A glutamate in a loop, just ahead of a β-strand, marked this site on a GOLD domain-containing protein from Photobacterium leiognathi. A tyrosine and a glycine flanked it, and the neighbouring strands displayed histidines and further acidic side chains.

Target sequence: MKNIILLIFMFISSMNISFADSLNKKVKMQTYEGYHRESCFHAKENDKLHVLFHSPHQIGFGIHWHTGGVYNTKTHNLVPYQEYYDSQEHSYSVTIPEDSTYCFDFTNLNEIKKVSSFEISLSYTLNQPKNSD

Starting design, a 92-residue minibinder: DEDDEEREELKRELYRLAVRLARRGDRTAERRLRRIQRIAYRIIARRDGEDPAEVEVPNFSSPQEVAMDANRLIGHLSRDELKELQRQLDAA

The two are predicted to dock like this:
């Protein structure tokens, strides 16, 4: 029993590191105006990030990252924040400038009635040597 | 519980305010918006045991980006921290 639980925990911990490579997420949003949600991943310098997202409602989107640790943090834009007033799928391709944690940012631009939440479909890939050796 | 409900209401009010100030786009709205962002950073710095006066607040050129960053921080604040943000914002 304990050994099985420890193995599962170790796999979950390893998958947290591998989670930076996750390809598909559903990002749950509350429906009130201005609601903000992050979804973060780890990436290495020179990784090629390809992102697709779709929101059924008008949404702000960006990708940011930090330097300087928790204190004296400087925030940088990987993809500058931009507001989308359509329901179309959007895509970005960008090269990661350094090893760090990067976060997708989503902001709800409208007060949405008649539903309690909505989901954003988010897919991304990092160009890593998955097939090497 | 009642603390979670109050926290959510405070969050909702501040979230709306930040986005609406960014949408206005005038100088007065932008100053108030950047003040929200600055207060939020200082509250978090104090919580972390740092000097709030030494915190570096990102200088984004877009008011929409400032609102997004402010709302990111607001989402991490406790009820009491949200009340403090409101108090400081109103004390202008």
């Amino acid at each position: 029993m304990k050994n099985i639980i420890l193995l599962i925990f170790m796999f979950i911990s390893s998958m947290n590191i591998s989670f930076a490579d996750s390809l598909n997420k559903k990002v749950k949003m509350q429906t009130y105006e201005g609601y903000h949600r992050e979804s973060c991943f780890h990436a290495k310098e020179n990784d090629k990030l390809h992102v697709l997202f779709h929101s059924p409602h008008q949404i702000g989107f960006g990708i940011h990252w930090h330097t300087g640790g928790v204190y004296n943090t400087k925030t940088h834009n990987l993809v500058p924040y931009q507001e989308y007033y359509d329901s179309q799928e959007h895509s970005y391709s960008v090269t990661i400038p350094e090893d760090s944690t990067y976060c997708f940012d989503f902001t709800n631009l409208n007060e949405i009635k008649k539903v309690s939440s909505f989901e954003i479909s988010l897919s991304y890939t990092l160009n890593q040597p998955k097939n090497s050796d | 519980d009642e603390d979670d409900e109050e926290r959510e209401e405070l969050k909702r009010e501040l979230y709306r305010l930040a986005v609406r100030l960014a949408r206005r786009g005038d100088r007065t709205a932008e100053r108030r918006l950047r003040r929200i962002q600055r207060i939020a950073y200082r509250i978090i710095a104090r919580r972390d045991g740092e000097d709030p006066a030494e915190v570096e607040v990102p200088n984004f050129s877009s008011p929409q980006e400032v609102a997004m960053d402010a709302n990111r921080l607001i989402g991490h604040l406790s009820r009491d921290e949200l009340k403090e943000l409101q108090r400081q914002l109103d004390a202008a």

All structures and binding outcomes described here came from computation, and none was measured.

The binder's first helix lay along the target's Y32 to Y35, with R16, R20 and R23 gathered around that glutamate, target E33. Its third helix faced the target's H36, E38, H64, Y81 and D105. Each step mutated the current lead, initially the starting design, and was compared with it.

The first mutation, F60->I, replaced a binder loop residue that only grazed the target's T75 and N77. Computed binding was about the same. The isoleucine made no steady target contact, suggesting that the ring had contributed little.

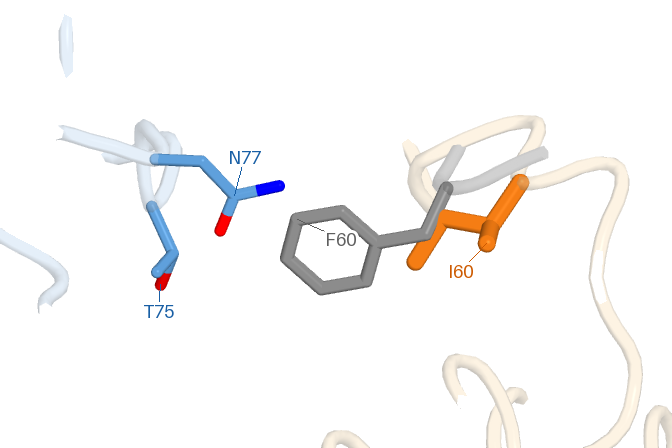
F60->I near target T75 and N77, with the old side chain gray, the new one orange and target residues blue. Dashes in these pictures mark polar contacts in a single prediction; some don't hold up in repeat predictions, and the text doesn't count them.

K11->L altered a first-helix lysine that had no steady contact with the target. Computed binding went down sharply, and the variant could not be placed with confidence. No lost contact explained this.

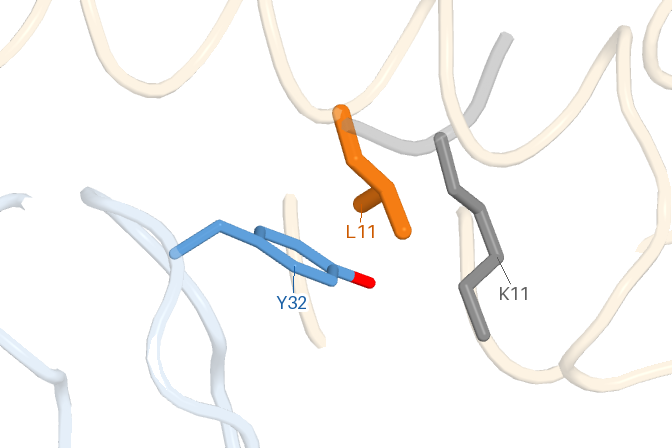
K11->L near target Y32, with the variant laid onto the earlier design's pose.

K11->F put an aromatic ring in place of the same noncontacting lysine. This was predicted to weaken binding. The ring merely brushed target Y32, and binder E8 gained a hydrogen bond to that tyrosine. Perhaps the lysine's charge or polarity had mattered without direct contact.

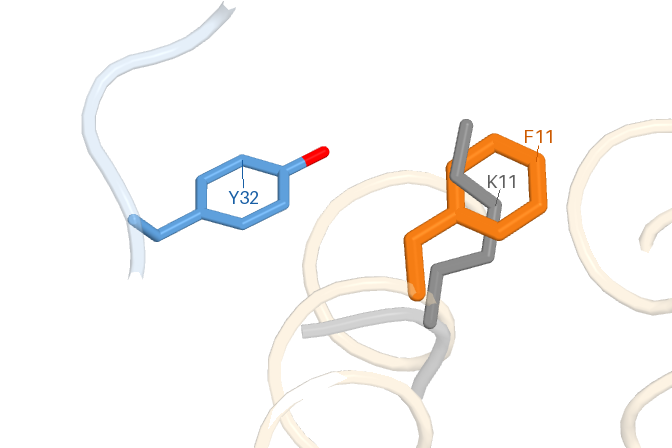
K11->F beside target Y32.

In the first helix, R16->Y removed an arginine that rested on target E33 and formed a salt bridge with target E111. Computed binding fell steeply. The tyrosine hardly reached the target's E33 and G34, and binder Q64 lost contact with target E83. A neutral ring probably could not replace a positive charge between two glutamates.

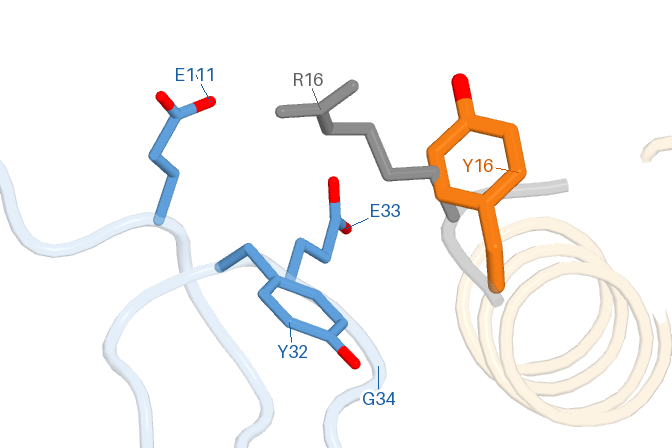
R16->Y with target Y32, E33, G34 and E111.

Y15->I exchanged the first-helix tyrosine that lay across the target's Y32, G34 and Y35. The mutation was predicted to weaken binding greatly, and no reliable pose emerged. Glycine leaves the backbone exposed, and a flat ring likely covered that surface better than a short, branched side chain could.

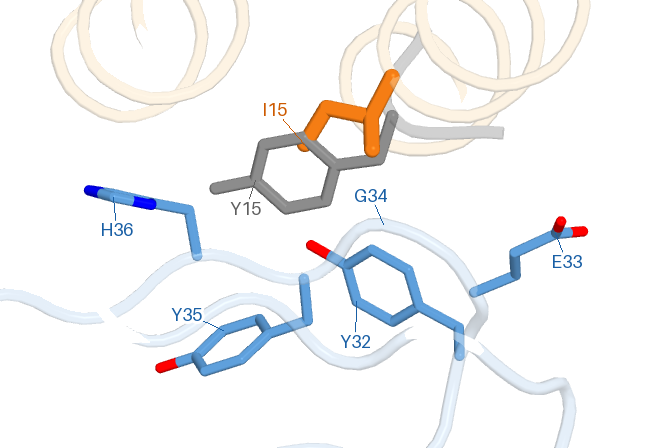
Y15->I with target Y32 through H36.

With K11->Y, the lysine that lacked a steady target partner became tyrosine. Computed binding went far down, and the pose was uncertain. Leucine, phenylalanine and tyrosine had all fared poorly here, hinting at a preference for a charged, flexible residue, though the contacts did not show why.

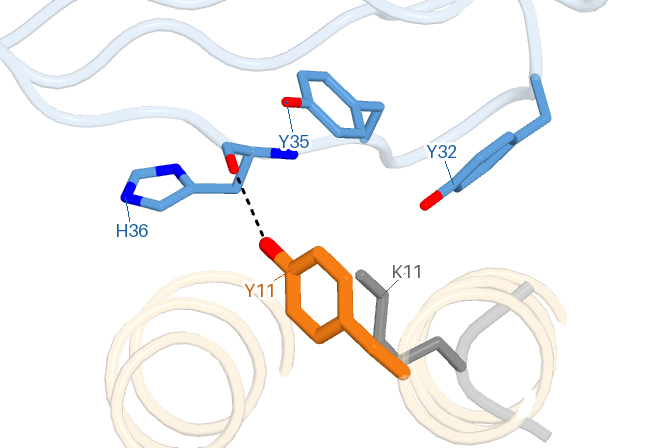
K11->Y near target Y32, Y35 and H36.

Y15->L offered another aliphatic replacement for the ring over target Y32, G34 and Y35. A large drop in computed binding followed. Leucine kept Y32 and G34 but missed Y35, while binder Q64 came away from target E83. Hydrophobicity alone was apparently insufficient without the tyrosine's reach and shape.

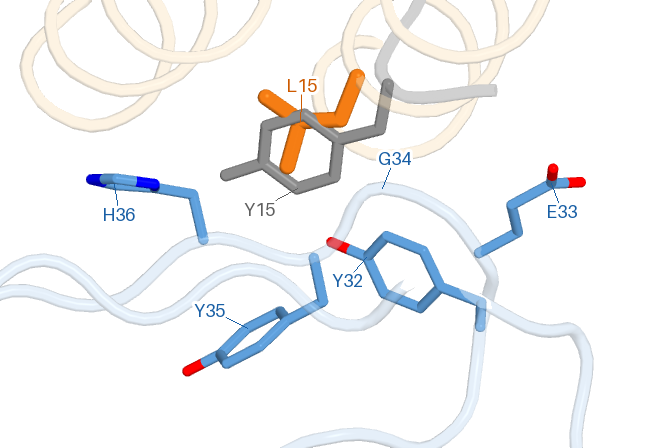
Y15->L with target Y32 through H36.

On the third helix, M68->Y changed a methionine nestled against the target's H36, Y81 and D105. Computed binding hardly moved. Tyrosine retained all three contacts and hydrogen-bonded to D105. Binder R72 gained a hydrogen bond to target T75, but binder E65 lost one to target N77, so gains and losses may have cancelled.

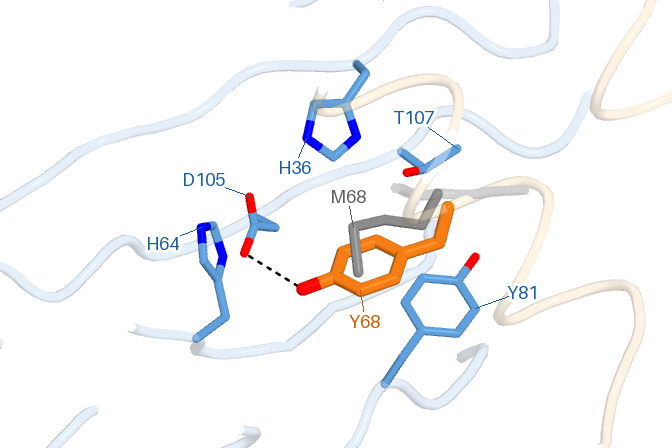
M68->Y among target H36, H64, Y81, D105 and T107.

R23->Y replaced a first-helix arginine that formed a salt bridge with target E33 and a hydrogen bond to the backbone of target L109. Computed binding went down. The tyrosine instead lay against target E83 and hydrogen-bonded to it, apparently a poor trade for the charge pair and backbone bond.

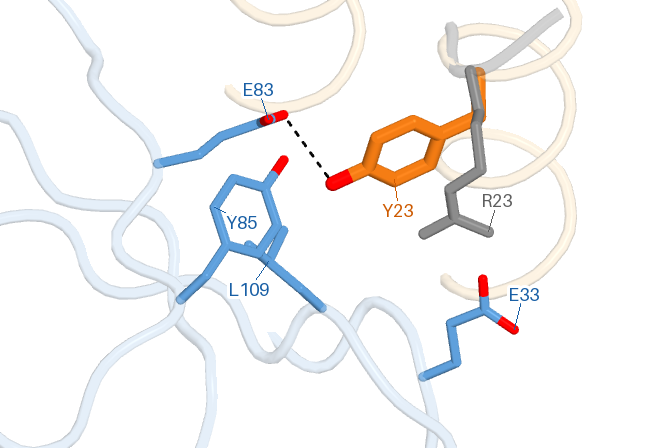
R23->Y with target E33, E83, Y85 and L109.

The next step, R12->H, shortened a first-helix residue that leaned on target Y32. It was predicted to leave binding much as it was. Histidine kept that contact and hydrogen-bonded to target E111, while binder E8 bonded to Y32. Either side chain seemed able to cover the tyrosine.

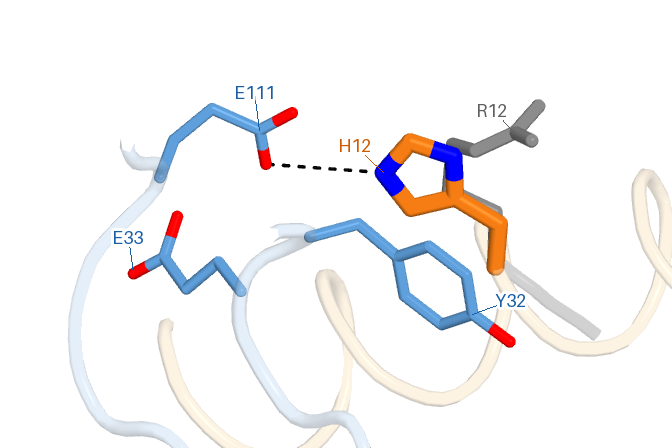
R12->H with target Y32, E33 and E111.

R72->L took away a third-helix arginine that stretched across the target's H36, E38 and H64. The prediction was for weaker binding. Leucine held E38 and H64 but not H36, and binder N71 lost its hydrogen bond to the backbone of target G34. New contacts from binder Y41 to target T73 and binder D69 to target T75 did not compensate. This acidic surface probably suited a long, positive side chain.

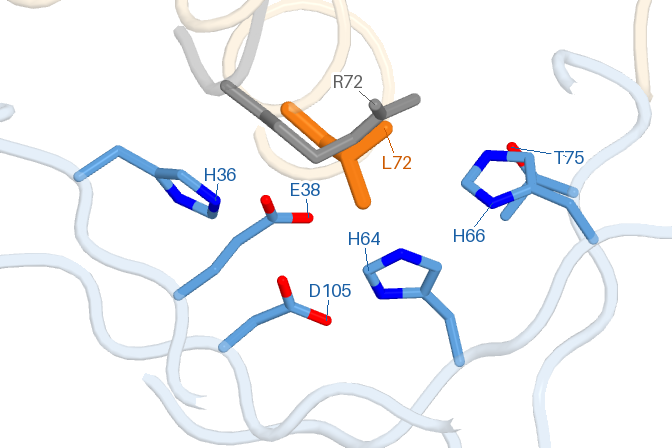
R72->L with target H36, E38, H64, H66, T75 and D105.

E65->R reversed the charge of a third-helix glutamate that hydrogen-bonded to target N77 and rested on target Y81. Computed binding declined. Arginine made both of the same contacts, which left the decline unexplained.

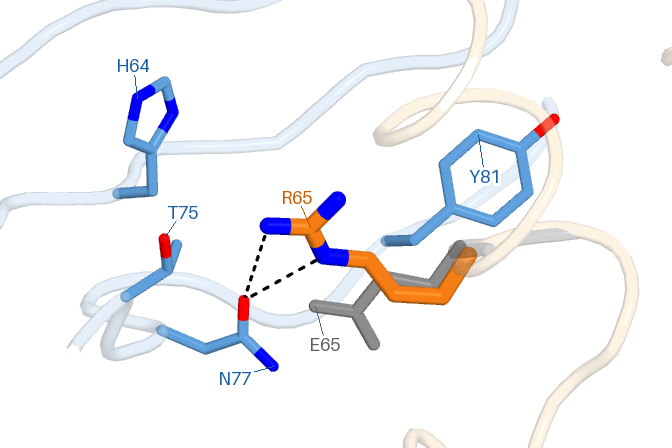
E65->R with target H64, T75, N77 and Y81.

R23->E made the opposite reversal, at the arginine that bound target E33 and the L109 backbone. It was predicted to weaken binding. The new glutamate sat close to E33, like charge beside like, although binder M68 gained contacts with target G60 and F61. As with tyrosine, losing the arginine's interactions was the likely cost, here with repulsion added.

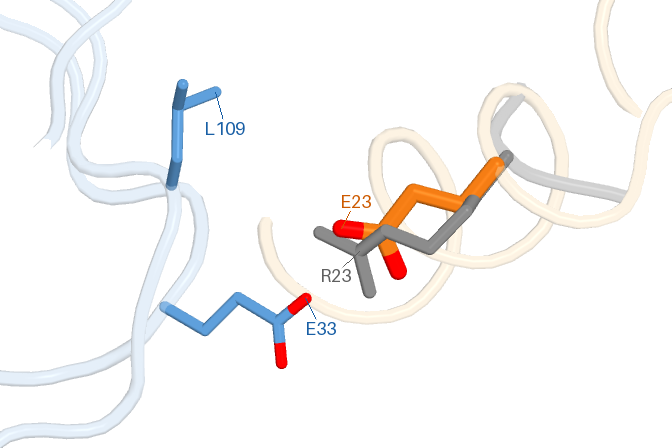
R23->E with target E33 and L109.

In a binder loop, P58->N replaced a proline that just skimmed target T75. Computed binding stayed roughly level. Asparagine only brushed the target's T73 and T75, while binder Y41 met T73 and binder R72 hydrogen-bonded to T75. The position appeared too peripheral to matter much.

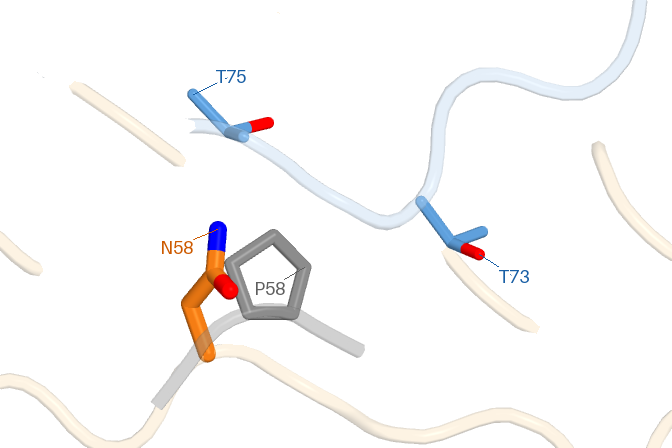
P58->N near target T73 and T75.

N71->S trimmed a third-helix asparagine that touched target H36 and hydrogen-bonded to the backbone of target G34. Computed binding went up, and this variant became the current lead. Serine kept the H36 contact without the hydrogen bond; binder R72 now reached target D105, and binder Q64 left target E83. The smaller side chain may have let the helix settle more comfortably against the strands.

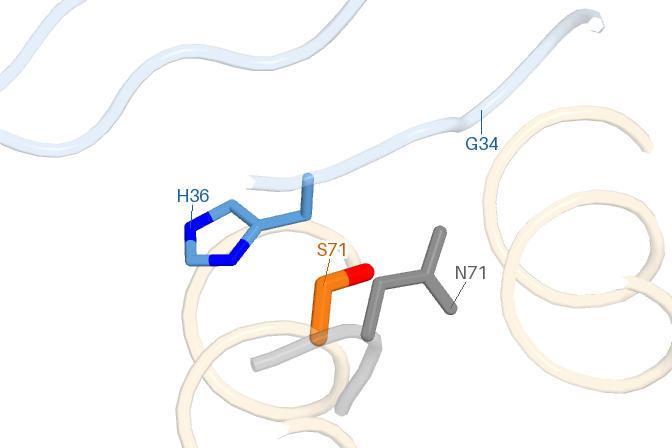
N71->S with target G34 and H36.

On that background, Q64->I changed a third-helix glutamine that now rested on target Y81. The mutation was predicted to strengthen binding, and it joined S71 in the current lead. Isoleucine sat against the target's E83 and L109, while the binder's Y41, I44 and E50 engaged target T73. Binder E65 lost its hydrogen bond to target N77, and binder R72 its packing and salt bridge with target D105. Nonpolar contact with L109 plausibly helped, as may the wider rearrangement.

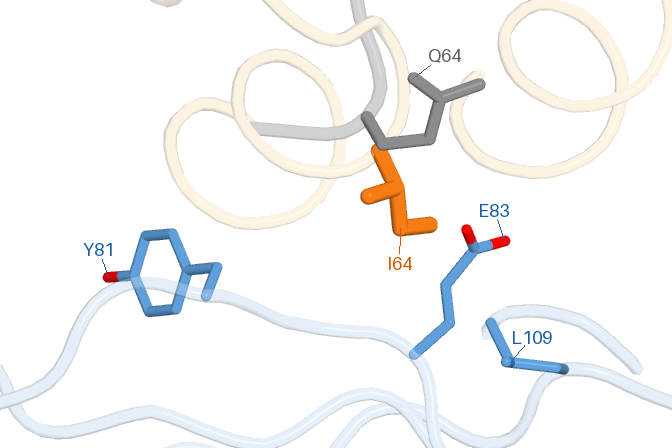
Q64->I with target Y81, E83 and L109.

F60->L revisited the loop phenylalanine, which in the current lead only grazed target N77. Computed binding was essentially unchanged, and the mutation was not kept. Like isoleucine earlier, leucine found no steady partner, again suggesting a marginal position.

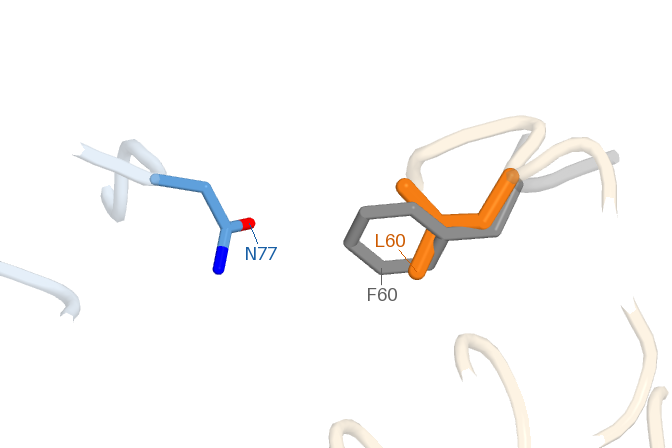
F60->L near target N77.

Y15->G removed the whole side chain of the tyrosine, which now spanned the target's Y32, G34, Y35 and H36. Computed binding went down heavily. The pose shifted, and glycine scarcely touched target E33 and G34. Binder V19 left G34, binder R20 lost its salt bridge to E33, and binder Y41 left target T73, although the binder's I64 and M68 found new contacts. The ring had probably anchored the first helix, which glycine may also have destabilized.

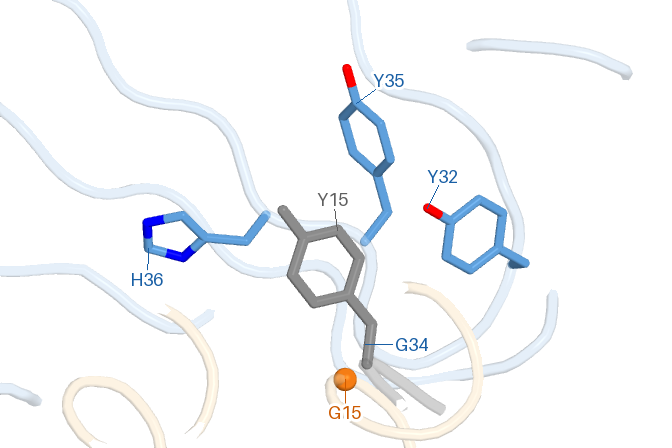
Y15->G with target Y32, G34, Y35 and H36.

The best design overall carried N71->S/Q64->I. It was predicted to bind far better than the starting design, with a confidently modelled interface.

Final design: DEDDEEREELKRELYRLAVRLARRGDRTAERRLRRIQRIAYRIIARRDGEDPAEVEVPNFSSPIEVAMDASRLIGHLSRDELKELQRQLDAA

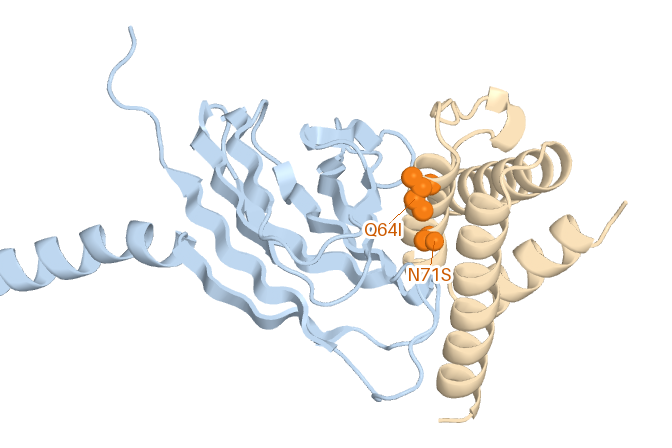
The final complex, with the target pale blue, the binder pale orange and the side chains that differ from the start as orange spheres.

On the binder's first helix, the predictions favored a tyrosine at 15, lying over target G34 and its aromatic neighbours, and arginines at 16 and 23 to pair with target E111 and E33. Binder V19 and R20 completed that patch but were never varied. On the third helix, they favored isoleucine at 64 against target L109, a small serine at 71 against target H36, glutamate over arginine at 65, and a long arginine at 72 across target H36, H64 and T75. Binder H76, also untested, hydrogen-bonded to target E38.

Binder position 68 accepted methionine or tyrosine, position 12 accepted arginine or histidine, and loop positions 58 and 60 were indifferent to the mutations tried. The predictions argued against aliphatic residues or glycine at binder position 15, against giving up the positive charges at 16, 23 and 72, and against hydrophobic or aromatic replacements for binder K11, even though that lysine made no steady contact with the target.